# Side-chain choices for a minibinder against a PAS domain

A phenylalanine on a β-strand lies at the centre of this site, between a nonpolar patch and a charged rim. It belongs to the target, a PAS domain S-box protein from an unclassified Caloramator, whose sequence here may represent a single domain.

Target: MIANMVLEKIIDKMQNAFAYHKVVYDDKNKPIDYEFIYVNNAFEELTGLKKQEVIGEKVTKIIPNIKESSLNWIEYYSKIAENESEGHIEQYFDIWDRWYKIDVFSPEKGYFATLFYDITDMKKQQNR

Starting design: ESRVERDIRSLLRDLREEAEEMEGEEREIVERIVEGAEDLARWLEEEGYSPQQQLFLLIKFLFRFAREAFEEFLRSLR

Folding the sequences together gives this model.
Amino acid sequence: MIANMVLEKIIDKMQNAFAYHKVVYDDKNKPIDYEFIYVNNAFEELTGLKKQEVIGEKVTKIIPNIKESSLNWIEYYSKIAENESEGHIEQYFDIWDRWYKIDVFSPEKGYFATLFYDITDMKKQQNR
Amino acid sequence: ESRVERDIRSLLRDLREEAEEMEGEEREIVERIVEGAEDLARWLEEEGYSPQQQLFLLIKFLFRFAREAFEEFLRSLR
Repeated sequence: MIANMVLEKIIDKMQNAFAYHKVVYDDKNKPIDYEFIYVNNAFEELTGLKKQEVIGEKVTKIIPNIKESSLNWIEYYSKIAENESEGHIEQYFDIWDRWYKIDVFSPEKGYFATLFYDITDMKKQQNR
Repeated sequence: ESRVERDIRSLLRDLREEAEEMEGEEREIVERIVEGAEDLARWLEEEGYSPQQQLFLLIKFLFRFAREAFEEFLRSLR
């Protein structure tokens, strides 16, 4: 009951993109991927990735070029998930030509959630 | 008023309204969660946290109560 209230009234209605993930480990407990558990409506609008396409899938399948990024996203998020900590980073994404601020927290070891903010307009104002 | 500030205000309003539609023991539990979220938001504003920090911390607080629904939704797709 309460879980559905927060999901339906808060997470799905807010205009900030939200995603919730589980880290995927190999046989030696090395983080090698992460899986989409949930994304909200704002995430779909921001990224063009649909719930039906991503939920239950691994990021390396959804974004095959993710390991070619300047930041090792799997390593970055997995350290947060392993330490049940937080992270705050700004990143430019060539594929969308946008700047995002990404706030991440780990609610349980091996899991992490992200909030995405489009900050491209703020970056353009800084260059004036 | 920023977009994030409007989201925070709307979030707290919607939580309160949903709690008021509930009955019995479940309502009492939800009302305490809502009161906690309202108190947190007030404290963060008083302490000078930015709206983005406030939203992040409110979502982090509320997320622990939505987690089962996210995981159950995932299982329903398999």

The 78-residue binder had three helices. The first ran alongside the target's N-terminal helix, while the third crossed that phenylalanine, target F105. All structures and binding effects described here were computed, and none was measured. Each candidate was made from the running best and compared with it. Mutations are always in the binder, and the residues they touch belong to the target.

## The third helix and the nonpolar patch

The first candidate carried R to K at position 3, S to M at position 10 and F to D at position 70. Binder R3 had hydrogen-bonded to target Q15, S10 had no steady partner, and F70 had rested on target L7, I11, F18, Y20 and Y38. The candidate ranked higher and became the running best. In a shifted pose, binder D70 met target M1 and hydrogen-bonded to the backbone of A3, K3 still touched Q15, and M10 remained free. Binder F63 now reached target L7 and I11, perhaps compensating for the lost ring.

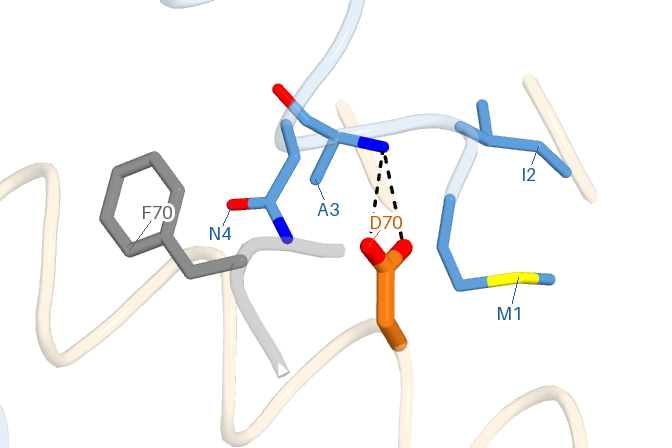
F to D at position 70 near target M1, I2, A3 and N4, with the old binder laid onto the new pose (old side chain gray, new orange, target residues blue). Only one of the repeated predictions is pictured each time, with dashes for its possible hydrogen bonds; only those that persist from model to model count as bonds in the text.

Next came I to L at position 33, L to F at position 62 and F to Y at position 63. Binder I33 had grazed target A3, L62 had touched L7, and F63 had filled the patch formed by L7, I11, F18, Y20, F105 and P107. The ranking was essentially unchanged, so the running best stayed. Binder Y63 kept all those partners except L7, which F62 touched and L33 grazed. The patch apparently accepted either ring.

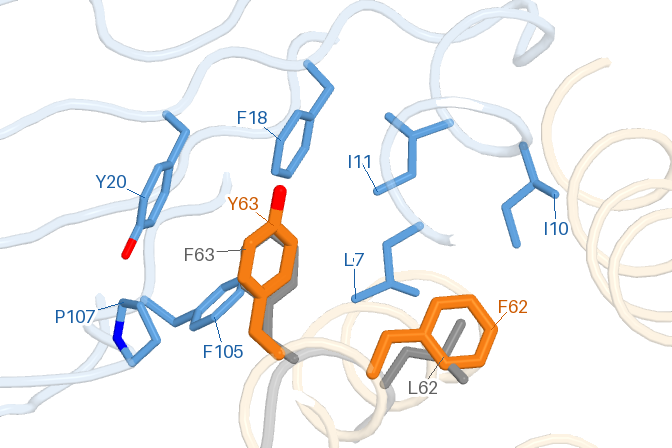
F to Y at position 63 and L to F at position 62, among target L7, I11, F18, Y20 and F105.

The third candidate combined V to S at position 4, Q to D at position 52 and I to L at position 59. Binder V4 and Q52 had both contacted target Y117, while I59 reached only F105. It was predicted to bind more tightly, and all three mutations were carried forward. Binder S4 hydrogen-bonded to target N16, D52 formed a salt bridge with K101, and L59 extended to I11, M14, F18 and L115. Binder M10 also settled against the target helix. Leucine, branching farther from the backbone, may have fitted better, although the new polar contacts could equally have contributed.

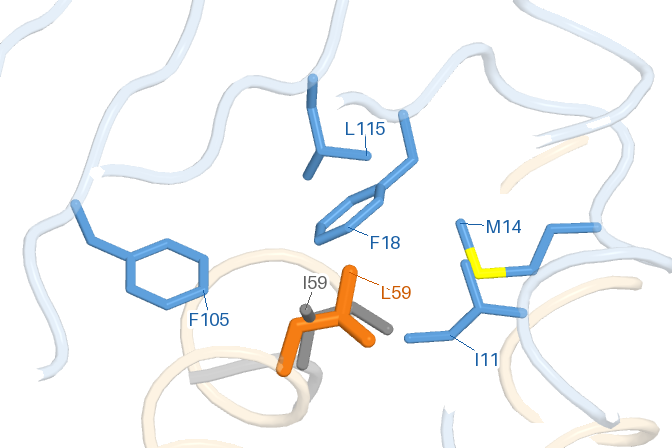
I to L at position 59, with target I11, M14, F18, F105 and L115.

## The target's N-terminal helix and sheet

The fourth candidate introduced L to I at position 11, E to D at position 26 and A to L at position 69. Binder L11 had leaned on target I10 and E26 on I2, while A69 had no lasting contact. This combination ranked far lower. Binder I11 added target K13 and M14, D26 kept I2, and L69 brushed A3. However, binder R6 and D7 lost contacts at target M14 and Q15, suggesting that the first helix sat less well.

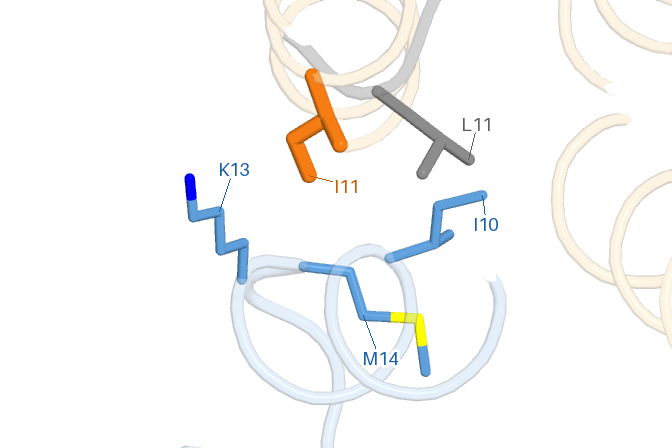
L to I at position 11 beside target I10, K13 and M14, with the old binder laid onto the new pose.

E to D at position 26 was then joined by F to M at position 56 and L to V at position 59. Besides the contacts of binder E26 with target I2 and L59 with the patch, F56 had spanned target E86, H88, D103, V104, F105 and L115. Predicted binding was weaker. Binder D26 kept its partner, but M56 lost target H88, V104 and L115, and V59 lost M14 and L115. The smaller side chains probably covered the sheet less completely.

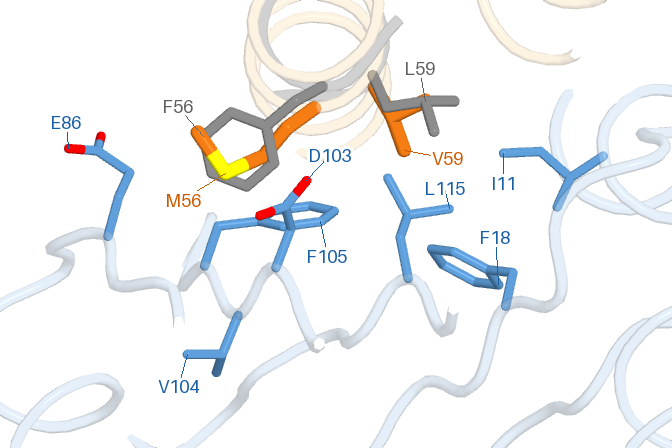
F to M at position 56 and L to V at position 59, near target I11, F18, D103, F105 and L115.

Another candidate paired E to D at position 26 with F to M at position 63 and R to K at position 67. Binder E26 had touched target I2, F63 had occupied the patch, and R67 had lain against E108 while hydrogen-bonding to the backbone of P107. It ranked about level and was not adopted. Binder M63 exchanged target L7 and I11 for A113, K67 kept only E108, and D26 stayed on I2. A flexible nonpolar chain could apparently stand in for the ring.

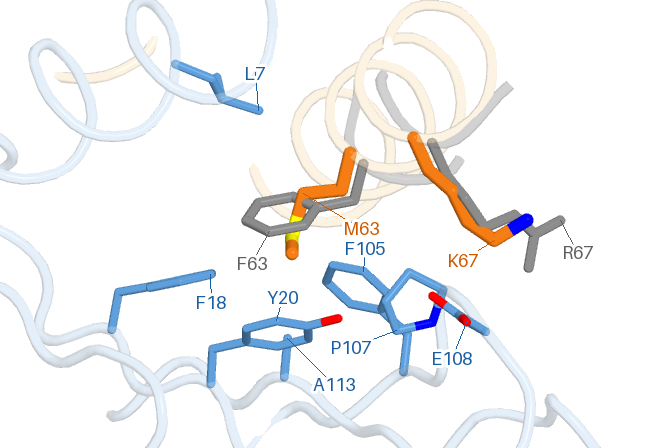
F to M at position 63 and R to K at position 67, with target F18, Y20, F105, P107 and E108.

The seventh candidate carried D to S at position 14, R to K at position 67 and R to Q at position 78. Binder D14 had touched target I10 and formed a salt bridge with K13, R67 had met P107 and E108, and R78 had no steady partner. Predicted binding hardly moved, leaving the running best in place. Binder S14 retained only target I10, K67 only E108, and Q78 remained free. The lost polar bonds were perhaps worth little because they competed with water.

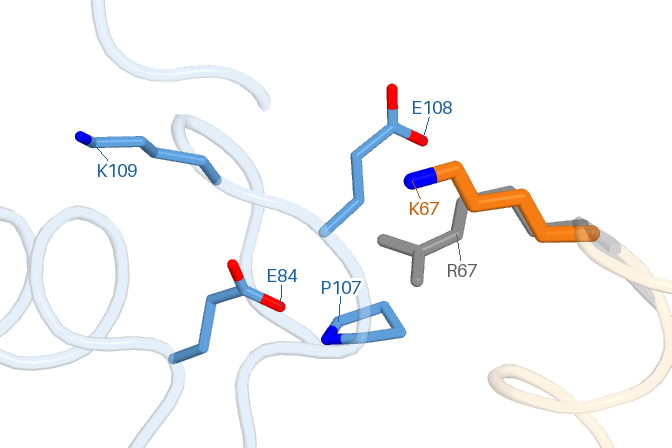
R to K at position 67, near target E84, P107, E108 and K109.

S to I at position 4, M to D at position 10 and D to W at position 70 followed. Binder S4 had hydrogen-bonded to target N16, M10 had covered I10, K13 and M14, and D70 had hydrogen-bonded to A3 and N4. The result was predicted to bind much more weakly. The pose shifted, binder I4 and D10 found no stable partners, and D7 lost its bonds to target N16. Binder W70 regained the partners of the original F70, so a ring there evidently did not offset the other losses.

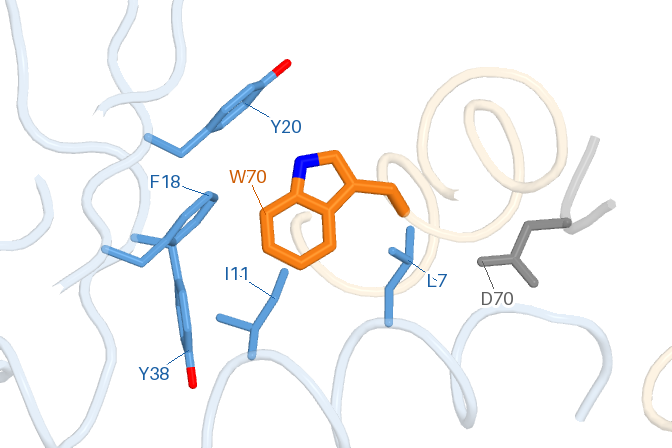
D to W at position 70 among target L7, I11, F18, Y20 and Y38, with the old binder laid onto the new pose.

## The acidic rim and its neighbouring strands

The ninth candidate combined E to F at position 26, K to M at position 60 and R to F at position 67. Binder E26 had touched target I2, K60 had lain on F105 and formed a salt bridge with E86, and R67 had met P107 and E108. It ranked lower. Binder F26 kept target I2, M60 kept only F105, and F67 touched M1 and E108. Removing two positive charges beside target glutamates was a plausible cause.

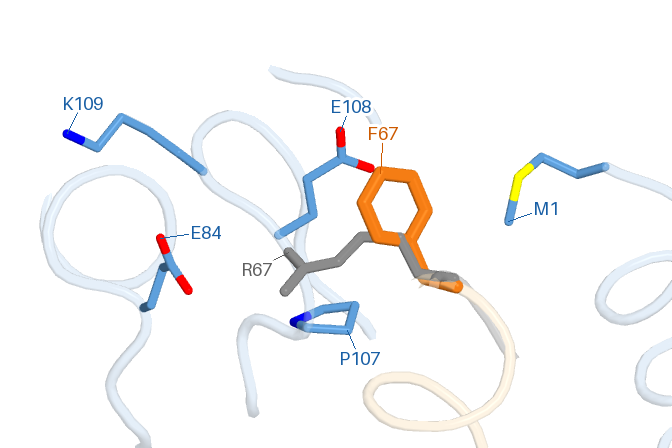
R to F at position 67, with target M1, E84, P107, E108 and K109.

M to Y at position 10, L to S at position 15 and F to T at position 56 came next. Binder M10 and L15 had both rested on target I10, and F56 had spread across the sheet. The ranking fell steeply. Binder Y10 merely grazed target K13, S15 touched V6, and T56 hydrogen-bonded to D103 and Y117 but left F105 and L115. Those bonds probably could not repay the nonpolar packing lost on both helix and sheet.

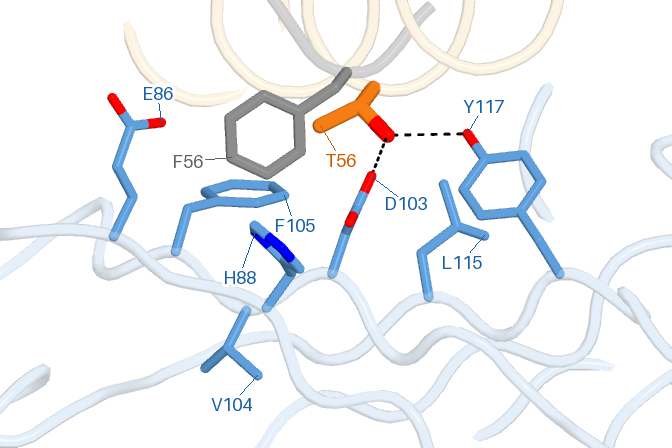
F to T at position 56, near target H88, D103, F105, L115 and Y117.

The eleventh candidate carried D to H at position 7, L to W at position 59 and F to L at position 63. Binder D7 had hydrogen-bonded to target Q15 and N16, while L59 and F63 had shared the patch. It ranked far lower, and no binding arrangement could be modelled reliably. Crowding by tryptophan and loss of the aspartate's bonds were possible, unconfirmed causes.

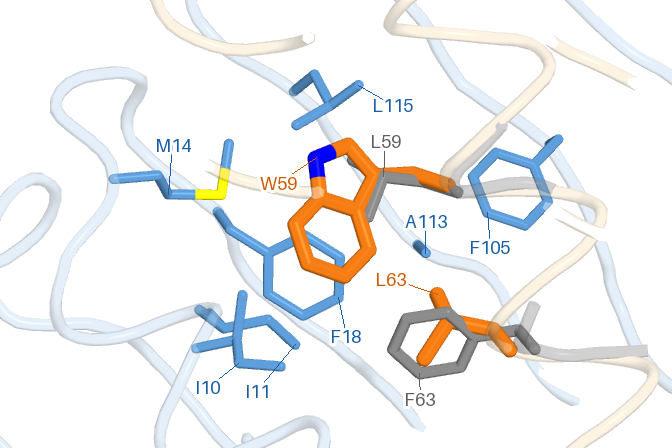
F to L at position 63 and L to W at position 59, with target I11, M14, F18, F105 and L115.

## The Q15 loop and the adjoining surface

The next mutations were S to D at position 4, R to Q at position 6 and L to F at position 57. Binder S4 had hydrogen-bonded to target N16 and R6 to Q15, while L57 had skimmed E86. This candidate was predicted to bind more weakly. In a shifted pose, binder Q6 reached target M14 and the Q15 backbone, D4 grazed Q15, and F57 had no steady contact. Binder D7 lost its Q15 backbone bond, suggesting a disturbed polar network.

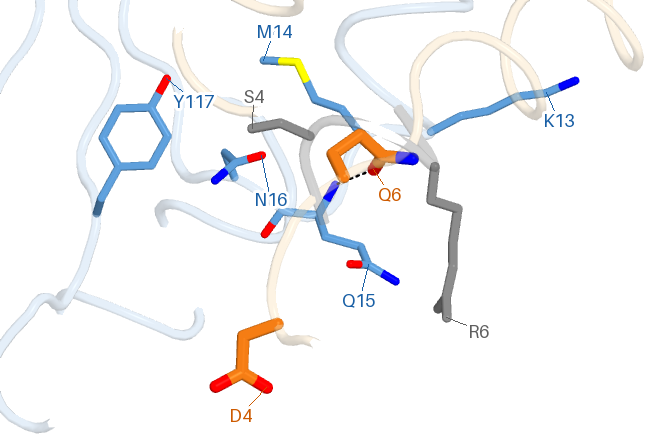
R to Q at position 6 and S to D at position 4, beside target M14, Q15 and N16.

D to E at position 14 was combined with L to I at position 15 and R to A at position 64. Binder D14 had paired with target K13, L15 had touched I10, and R64 had brushed S106 and P107. Predicted binding weakened sharply. Binder E14 kept the salt bridge, I15 added target V6 and K9, and A64 lost contact. These local changes hardly explained the drop, but binder K3, S4 and R6 also lost contacts with the Q15 loop.

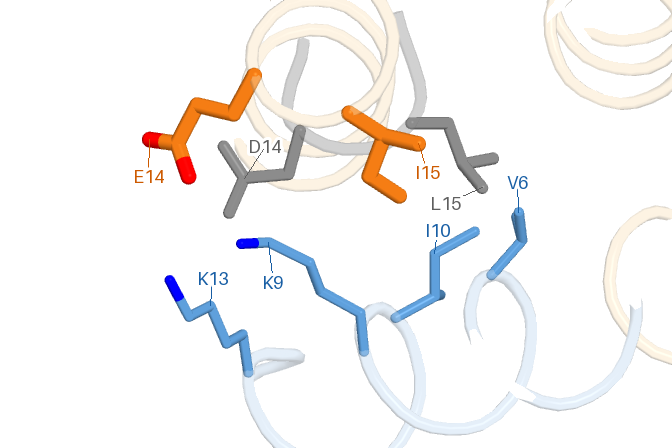
L to I at position 15 and D to E at position 14 near target V6, K9, I10 and K13, with the old binder laid onto the new pose.

The fourteenth candidate carried D to E at position 14, L to F at position 59 and A to I at position 66. Binder D14 had met target I10 and K13, L59 the patch, and A66 target A3. It ranked lower, although all three replacements kept those partners. Elsewhere, binder D52 lost its salt bridge with target K101 and F56 left L115, so the added bulk may have displaced the third helix.

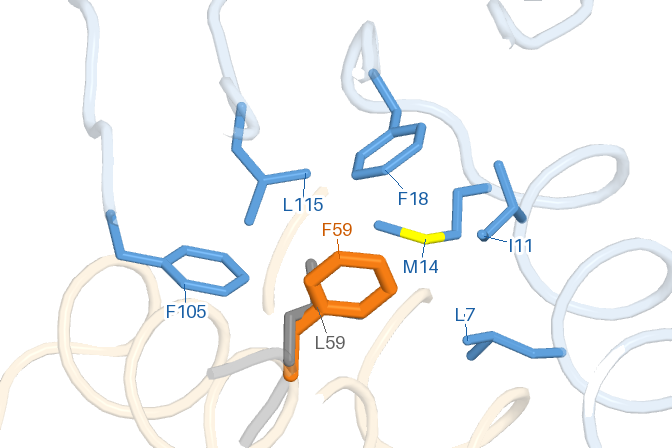
L to F at position 59, among target I11, M14, F18, F105 and L115.

D to N at position 7, L to P at position 15 and K to P at position 60 followed. Binder D7 had gripped the target's Q15 loop, L15 had touched I10, and K60 had paired with E86. The candidate ranked much lower, and its placement on the target was uncertain. Proline lacks the backbone hydrogen that helices rely on, so both contacting helices may have been distorted.

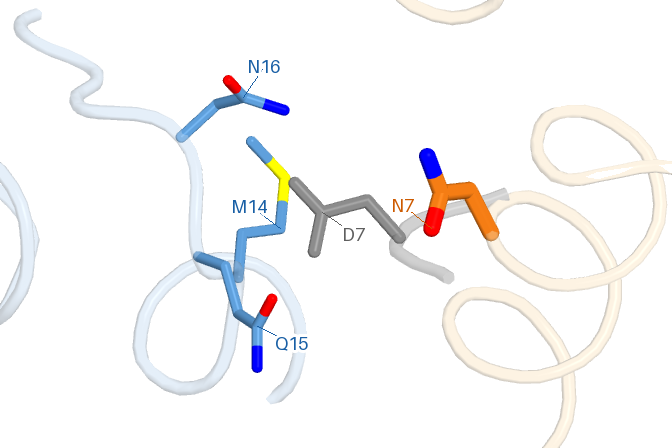
D to N at position 7 near target M14, Q15 and N16, with the candidate laid onto the earlier design's pose.

Another candidate combined L to K at position 11, M to L at position 22 and E to V at position 26. Binder L11 had rested on target I10, M22 had grazed I2 and V6, and E26 had touched I2. It was predicted to bind far more weakly. Binder L22 met target M5 and V26 kept I2, while K11 lay against K9, I10 and K13, where like charges may have repelled. As with isoleucine at position 11, contacts with the Q15 loop were lost.

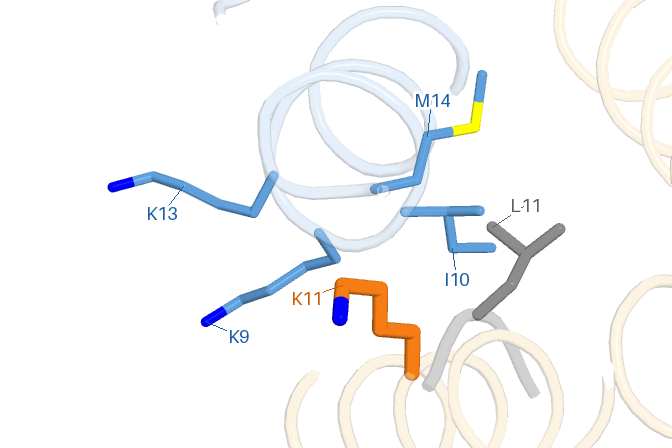
L to K at position 11, with target K9, I10, K13 and M14.

The seventeenth candidate introduced D to K at position 52, K to N at position 60 and L to W at position 62. Binder D52 and K60 had formed salt bridges with target K101 and E86, respectively, and L62 had touched L7. It ranked far lower and yielded no dependable pose. Charge reversal beside target K101, loss of the E86 pairing or tryptophan's bulk could each have contributed.

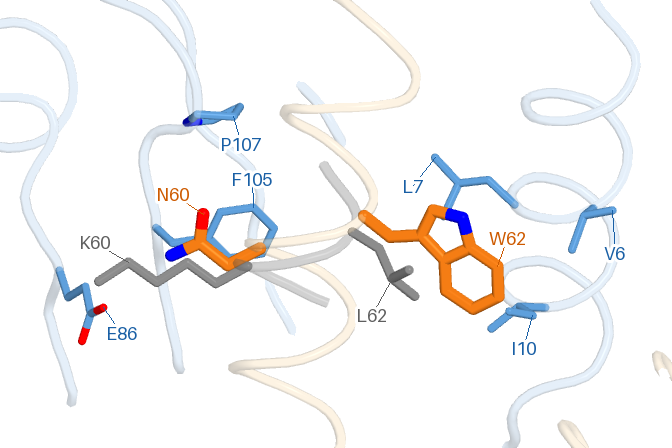
K to N at position 60 and L to W at position 62, near target L7, I10, E86 and F105.

## What the target wants from a binder

The best design was the third candidate, which also carried the first candidate's mutations. It ranked far higher than the start, and its interface was predicted with confidence.

Final design: ESKSERDIRMLLRDLREEAEEMEGEEREIVERIVEGAEDLARWLEEEGYSPDQQLFLLLKFLFRFAREADEEFLRSLR

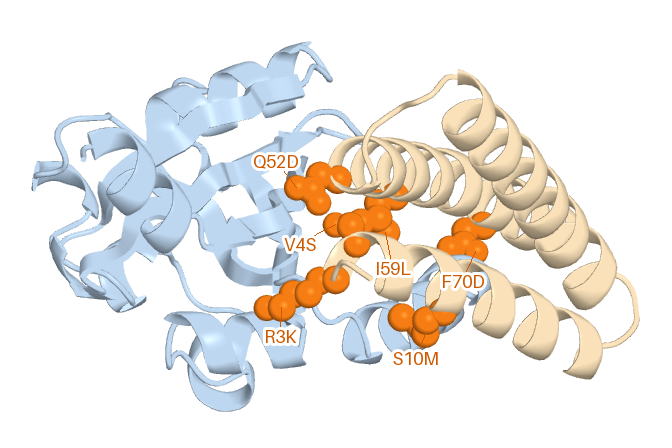
The final complex, with the target pale blue, the binder pale orange and side chains differing from the start as orange spheres.

Because mutations came in groups, preferences at single positions remained inferences. The predictions favored a nonpolar core around target F105, with phenylalanine at binder position 56, leucine at 59, and phenylalanine, tyrosine or methionine at 63. Along the target helix, they favored methionine at binder position 10 and leucine at 11 and 15.

At the edges, they favored binder S4, R6 and D7 against target Q15 and N16, and binder D70 at the target's N-terminus. Complementary charges paired binder D52 with target K101 and binder K60 with target E86, while position 67 accepted arginine or lysine beside target E108. The salt bridge from binder D14 appeared dispensable.

The predictions disfavored candidates with smaller side chains at position 56, aromatic rings at 59, prolines within helices, or lysines facing target lysines. Above all, new contacts elsewhere did not compensate in candidates that loosened the first helix's modelled hold on the Q15 loop.